# Side-chain edits in a minibinder against SdhD

The target is the archaeal succinate dehydrogenase subunit SdhD.

Target sequence: MSYEDRISDTLTKIGATITRGWYSVSERPERPPFGKELEYKVDELFWGKIHLRNEGDLYLLVISKDIFNWKDKISQLKVKGEIEDAAGGLLWLKENLDNLEEDMKYIKEYLSSLKK

Starting binder sequence: SALYDAIFDELISIFTDIFYLKLSEIDDEEEFEEDFRYVERRIRRLLRILRRLKREFPGDETIQDFYETAQYVYRKLLKLQREKREEFRQ

Co-folded model of the target and the binder:
Amino acid sequence: MSYEDRISDTLTKIGATITRGWYSVSERPERPPFGKELEYKVDELFWGKIHLRNEGDLYLLVISKDIFNWKDKISQLKVKGEIEDAAGGLLWLKENLDNLEEDMKYIKEYLSSLKK
Amino acid sequence: SALYDAIFDELISIFTDIFYLKLSEIDDEEEFEEDFRYVERRIRRLLRILRRLKREFPGDETIQDFYETAQYVYRKLLKLQREKREEFRQ
Repeated sequence: MSYEDRISDTLTKIGATITRGWYSVSERPERPPFGKELEYKVDELFWGKIHLRNEGDLYLLVISKDIFNWKDKISQLKVKGEIEDAAGGLLWLKENLDNLEEDMKYIKEYLSSLKK
Repeated sequence: SALYDAIFDELISIFTDIFYLKLSEIDDEEEFEEDFRYVERRIRRLLRILRRLKREFPGDETIQDFYETAQYVYRKLLKLQREKREEFRQ
């Protein structure tokens, strides 16, 4: 089972919908790809992208319209991935497969709790 | 709305390009400046649109959030350019 398949299975297991399957990514069309992405959605809570670099690094982009600024929430977040950046409704994490599953479950619960 | 979705999608795309392109990791000065100019043109264009929308819809919190996020992204891009240019001089 490929790493891409394991990532896709993890997303399905947490209840995410894959809205666009894996596609290659380059800086510009004329340059060779440096990684692959897929796009996902979790209910009406958050959506985003998974980015897999050619060298194996894994990233999670989390997008929520319910968060005014993720920077204000960083101290509250109990994510295991490394927070690479946060701005507005955008949160960018460096992950591995185990952390990905845990963090996405956590973010799902975190955002659900904010609506109550 | 279709307009808000388009703005949000472009902002996400620009933010992603800064991180996915890993502009900080580009060793070649000419390659860095080309990719930087590409991202800079897009963010400048988005900021012009958002300034107009802020005037047309004062008090719209979504437009304000988009504008503040875009400003952050632009400042981050400019900071990166300054850091890379210093590295290229060494």

Nothing here is measured experimentally; all structures and effects on binding are computational predictions.

## 1. D65Q

D65Q leaves predicted affinity about as it is. On the binder's third helix, Asp65 rests against target Phe68, whereas glutamine forms a hydrogen bond to that residue's backbone. The exchange appears to be an even one, and the starting design remains the incumbent, the best design so far.

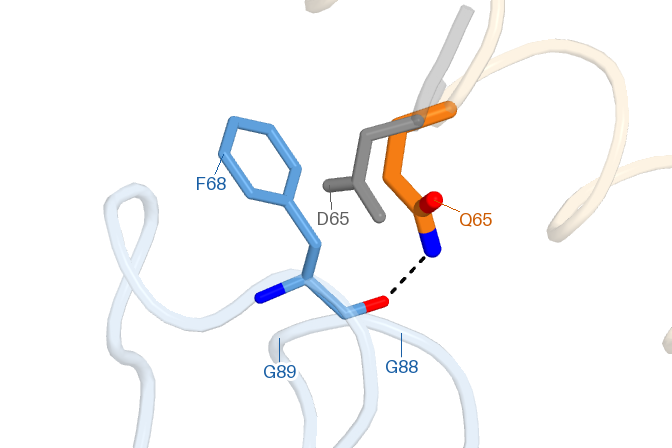
D65Q beside target Phe68, Gly88 and Gly89, with the old side chain gray, the new one orange and target residues blue. Here and below, any dashes link polar atoms that lie close in one sampled model; some don't hold up in repeat predictions, and the text doesn't count them.

## 2. Y38F

Modelling Y38F suggests essentially unchanged binding. Tyr38, on the binder's second helix, only grazes target Glu27, and phenylalanine finds no lasting partner. The hydroxyl group therefore seems to contribute little, and the edit is not kept.

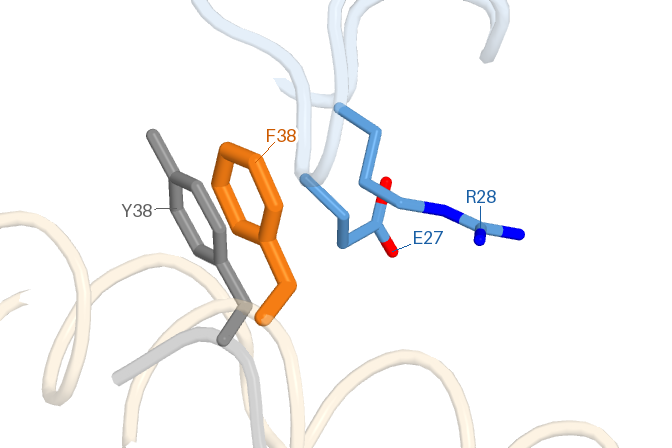
Y38F with target Glu27 and Arg28.

## 3. T16D+T69S

Prediction places T16D+T69S far below the incumbent, which stands. Beforehand, Thr16 on the binder's first helix lightly touches target Glu37 and Leu61, while binder Thr69 lies against target Ala87. The variant cannot be placed reliably on the target, so its contacts are unknown. A carboxylate beside an acid and a nonpolar side chain is a plausible liability, but neither edit is tested alone.

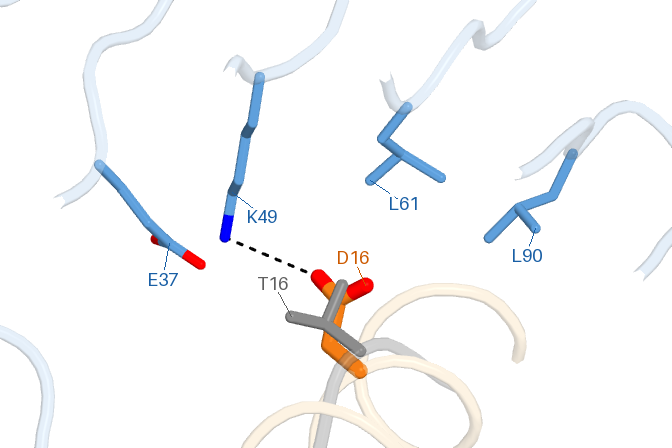
T16D with target Glu37, Lys49, Leu61 and Leu90.

## 4. F8V

The predicted effect of F8V is that binding becomes neither stronger nor weaker. Phe8, on the binder's first helix, covers target Trp47, Ile63 and Leu90. The smaller valine reaches only Trp47, while binder Ile12 picks up target Lys49. A full aromatic ring appears dispensable in this setting, but with no gain, Phe8 stays.

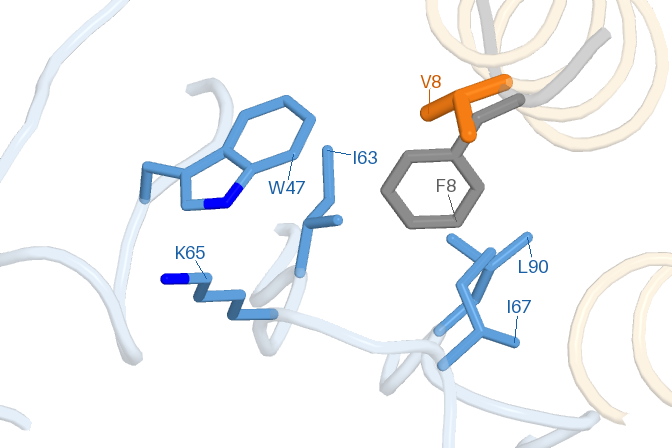
F8V with target Trp47, Ile63, Lys65 and Leu90.

## 5. I12L+D65E

Compared with the incumbent, I12L+D65E is predicted to preserve affinity. Binder Ile12 contacts target Ile63 and Leu90; leucine keeps Ile63 and trades Leu90 for Lys49 and Leu61. Binder Glu65 leans on target Phe68 just as aspartate does. Both edits conserve side-chain chemistry, which may explain the tie, and neither is carried forward.

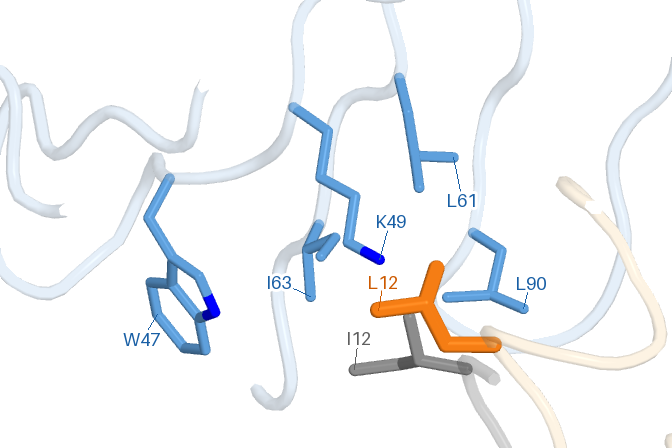
I12L with target Lys49, Leu61, Ile63 and Leu90.

## 6. E34D

Once E34D is introduced, the modelled interaction persists at about the same strength. Glu34, on the binder's second helix, forms salt bridges with target Arg28 and Arg31, while the shorter aspartate scarcely reaches Arg28. These bridges may be worth little because water competes for the charged groups. The incumbent is unchanged.

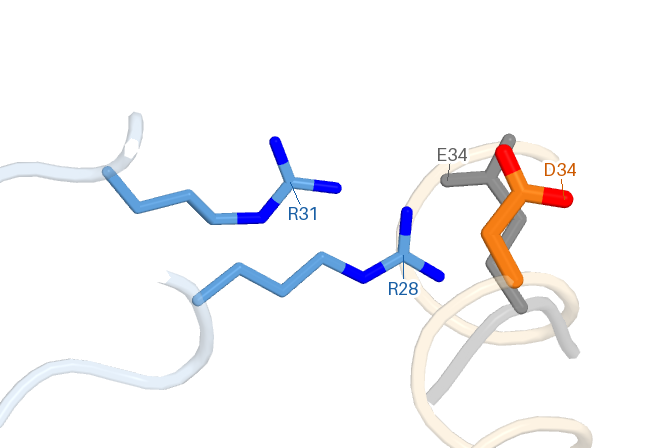
E34D with target Arg28 and Arg31.

## 7. Y20F

Y20F leaves computed affinity much where it is. Tyr20, on the binder's first helix, contacts target Phe34, Glu37, His51 and Trp92 and hydrogen-bonds to Glu37. Phenylalanine loses that bond and settles against target His51, Tyr59 and Trp92, retaining a backbone hydrogen bond to Arg53. Aromatic packing may compensate for the missing hydroxyl. Tyr20 is retained.

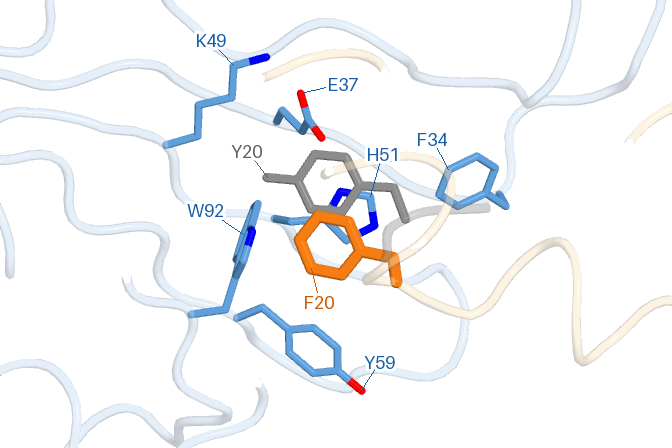
Y20F with target Phe34, Glu37, His51, Tyr59 and Trp92.

## 8. E34R

Modelling E34R suggests no real change in binding. The charge reversal removes the salt bridges from binder position 34 to target Arg28 and Arg31 and puts a positive charge near Arg28. Together with E34D, this implies that the position matters little, however attractive its ion pairs look. The edit is set aside.

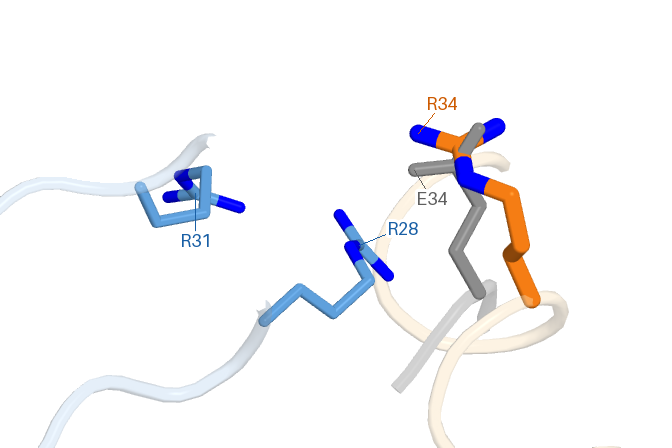
E34R with target Arg28 and Arg31.

## 9. L21Y

Prediction places L21Y about level with the incumbent. Leu21, on the binder's first helix, touches target Glu27 and Phe34, whereas tyrosine lies against target Arg53 and Trp92. One patch of contact apparently substitutes for another, and the starting design holds its place.

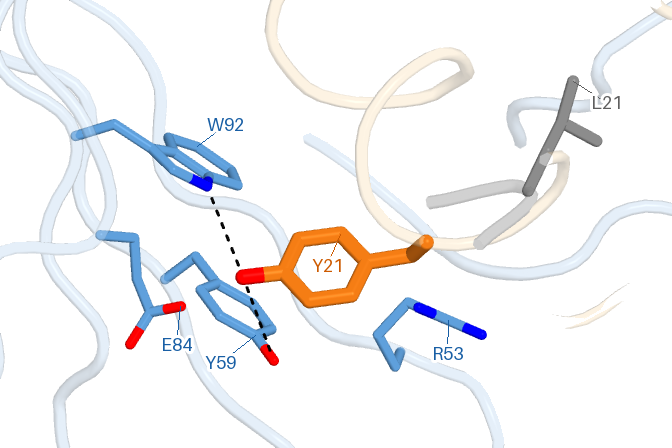
L21Y with target Arg53, Tyr59, Glu84 and Trp92, the old binder superimposed on the new pose.

## 10. Y38E+T62R

The predicted effect of Y38E+T62R is much stronger binding, and this variant becomes the incumbent. Thr62, on the binder's third helix, has no stable partner, but the longer arginine hydrogen-bonds to the backbone of target Lys65 and lies against Phe68. Binder Glu38 gives up tyrosine's faint touch on target Glu27 and makes no persistent contact.

Elsewhere, binder Glu25 and Ile26 gain contacts with target Glu27, while the first helix loses some packing. The arginine's reach is the most visible explanation, but the gain belongs to the pair.

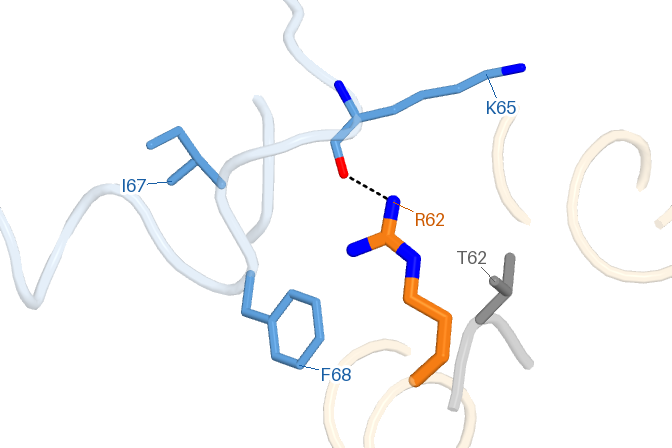
T62R with target Lys65, Ile67 and Phe68.

## 11. F19L+E31D

Compared with the incumbent, F19L+E31D is predicted to enhance affinity, and both edits are carried forward. On the binder's first helix, Phe19 lies against target Asp85, whereas leucine meets Trp92, a more natural partner for a hydrocarbon. On the second helix, Asp31 keeps the salt bridge that Glu31 makes to target Arg31, loses the contacts with Arg28 and avoids the like charge of target Glu30.

The binder also shifts, bringing its Tyr20 and Leu23 onto target Phe34. Either edit, or the new seating, could account for the improvement.

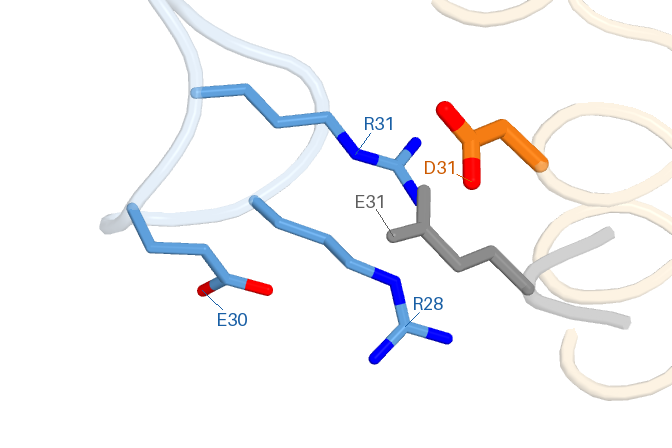
E31D with target Arg28, Glu30 and Arg31.

## 12. F15E+I26E

Once F15E+I26E is introduced, the modelled interaction weakens, and the pair is dropped. Phe15, on the binder's first helix, covers target Asp85 and Leu90; glutamate instead brings a charge against nonpolar Ala87 and Leu90. In the binder's loop, Ile26 rests on target Glu27, whereas Glu26 faces it with a like charge while bridging to target Arg31. Binder Tyr72 also loses its hydrogen bond to target Asp85. Either new carboxylate could plausibly cost more than the salt bridge returns.

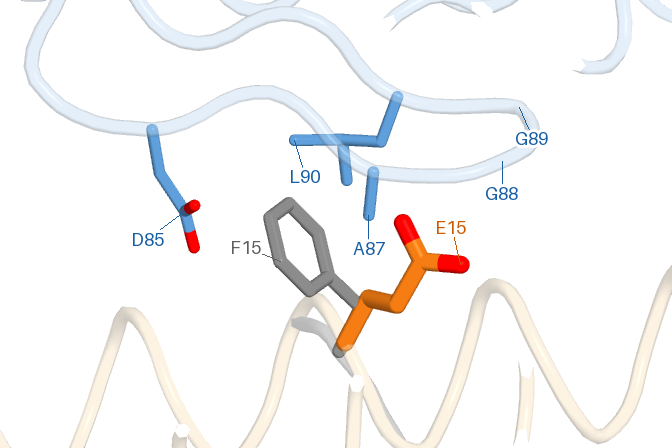
F15E with target Asp85, Ala87 and Leu90.

## 13. Y20K

Y20K lowers predicted affinity and is not kept. In the incumbent, binder Tyr20 contacts target Val25 and Phe34 and hydrogen-bonds to both Glu37 and Lys49. Lysine keeps the nonpolar contacts and forms a salt bridge with Glu37, but sits near the positive Lys49, and binder Leu23 loses target Phe34. Since phenylalanine is tolerated in the starting design, the site seems to prefer a neutral ring to a flexible cation.

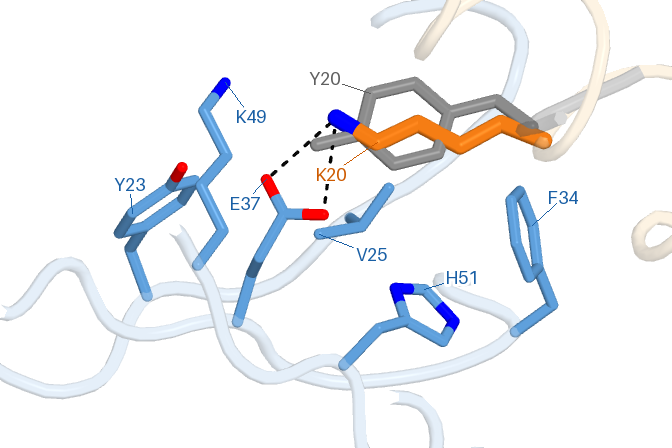
Y20K with target Val25, Phe34, Glu37 and Lys49.

## 14. T69Q

Modelling T69Q suggests better binding, and the edit joins the incumbent. Thr69, on the binder's third helix, touches target Ala87 and Gly88. Glutamine keeps Gly88 and reaches the backbone of target Phe68 with a hydrogen bond, while binder Phe8 and Ile12 close onto target Gly89.

The longer amide probably helps seat the binder against these target loops. A bond to the same residue's backbone brings no gain in D65Q, so the accompanying packing may matter too.

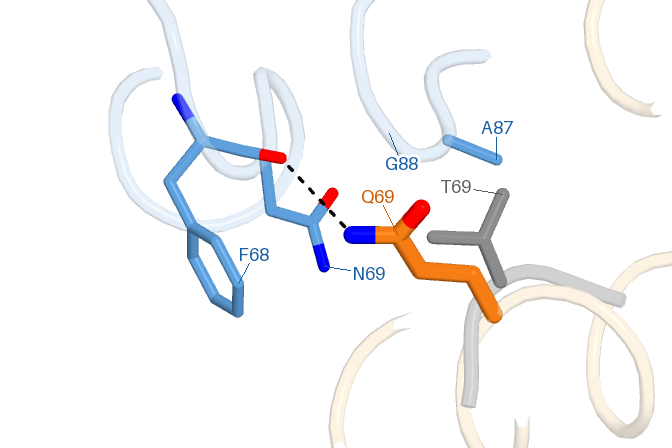
T69Q with target Phe68, Asn69, Ala87 and Gly88.

## 15. L19F+I26S

Prediction places L19F+I26S far below the incumbent, and both edits are discarded. Restored to the binder, Phe19 keeps leucine's contact with target Trp92 and adds Tyr59, while Ser26 loses isoleucine's hold on target Glu27. Binder Phe8 leaves target Trp47, and binder Tyr20 loses its bond to target Lys49, although other contacts form. The bulkier ring may disturb the helix, or the loop may need isoleucine; the contacts do not readily explain so large a loss.

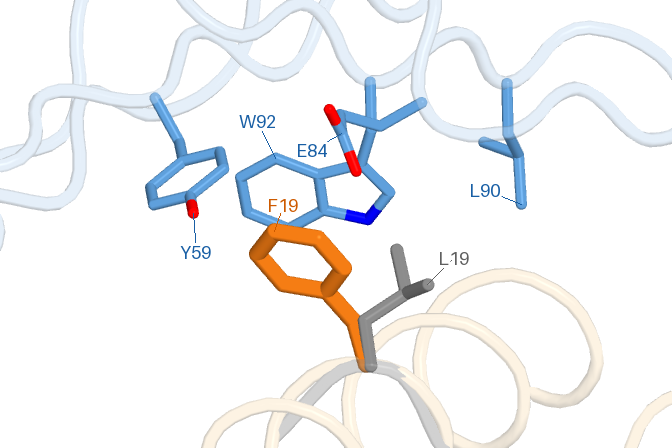
L19F with target Tyr59, Glu84, Leu90 and Trp92.

## 16. F8M+L19V

The expected effect of F8M+L19V is much weaker binding, so the incumbent stays. Binder Phe8 spans target Trp47, Ile63, Lys65 and Gly89, of which methionine retains only Lys65. Binder Val19 still touches target Trp92, but binder Ile12 loses target Gly89 and Leu90. Thinner nonpolar packing along the first helix is a likely cause. Given the earlier tolerance of F8V, however, the loss cannot be assigned to position 8 alone.

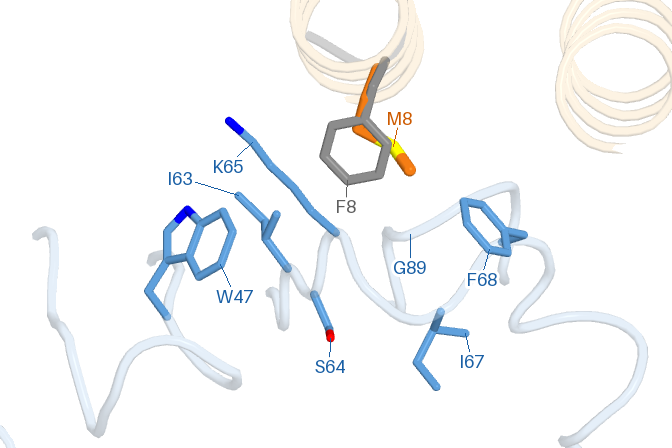
F8M with target Trp47, Ile63, Lys65 and Gly89.

## 17. F15V

Compared with the incumbent, F15V is predicted to reduce affinity sharply, and it is rejected. Binder Phe15 stretches across target Asp85, Ala86, Ala87 and Leu90, while valine reaches only Leu90. The pose shifts, binder Phe8 and Ile12 leave target Gly89, and binder Tyr20 loses its bond to target Glu37. This single edit suggests that nonpolar character is insufficient here, and that the broad ring helps position the whole helix.

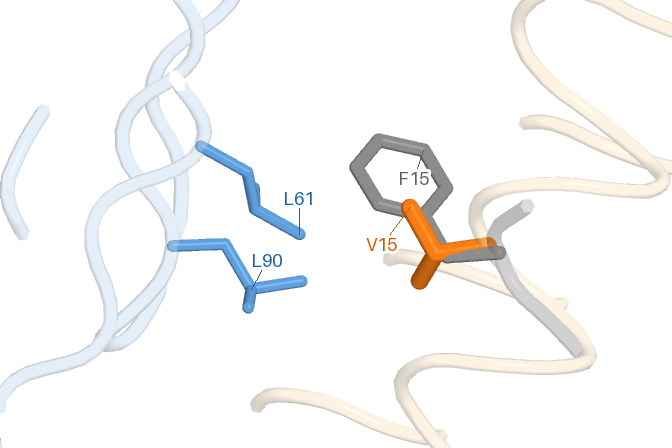
F15V with target Leu61 and Leu90, the old binder superimposed on the new pose.

## 18. I12A+F15L

Once I12A+F15L is introduced, the computed interaction weakens greatly, and the incumbent is retained. Binder Ile12 contacts target Ile63, Gly89 and Leu90, but alanine keeps only Leu90. Binder Leu15 holds target Ala87 and Leu90 while giving up Asp85 and Ala86. Removing bulk from neighbouring helical turns probably leaves this face underpacked, although each edit's share is unknown.

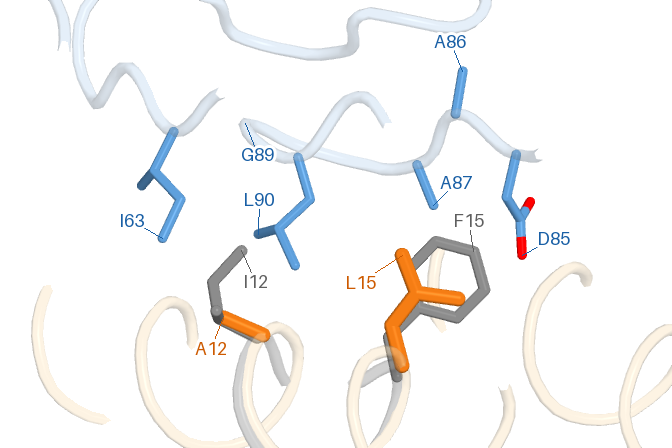
I12A+F15L with target Ile63, Asp85, Ala86, Ala87, Gly89 and Leu90.

## The resulting design

The best design overall is variant 14, which carries F19L+E31D+Y38E+T62R+T69Q. It is predicted to bind far better than the starting design, and its interface is modelled with confidence.

Final binder sequence: SALYDAIFDELISIFTDILYLKLSEIDDEEDFEEDFREVERRIRRLLRILRRLKREFPGDERIQDFYEQAQYVYRKLLKLQREKREEFRQ

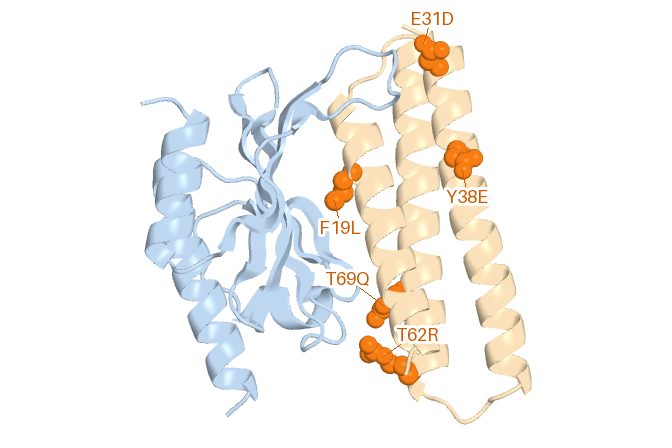
The whole final complex, with the target pale blue, the binder pale orange and side chains that differ from the start as orange spheres.

## What SdhD asks of a binder

The predictions favor a well-filled nonpolar face on the binder's first helix. The clearest preference is for a large ring at position 15, lying over target Asp85 to Ala87 and Leu90. Binder Phe8 and Ile12 extend this face across target Trp47, Ile63 and Gly89, although valine at 8 and leucine at 12 are tolerated in the starting design. Binder position 20 suits a neutral aromatic residue. Leucine at 19, against target Trp92, and isoleucine at 26, against target Glu27, also appear favorable, on the evidence of paired edits only.

On the binder's third helix, the predictions favor long polar side chains that can reach the target backbone. Gln69 is the one improvement isolated by a single edit. Arg62 arrives with Glu38 in a large predicted gain, yet neither is among the final design's steady contacts, so their roles remain uncertain. On the second helix, Asp31 pairs with target Arg31, whereas the salt bridges of binder position 34 appear dispensable.

The changes to avoid are shrinking binder position 15 and placing lysine at 20. Paired edits also caution against acids at 15 or 16 and against trimming several of the first helix's nonpolar side chains together. In these models, a new salt bridge does not rescue a variant that gives up such packing.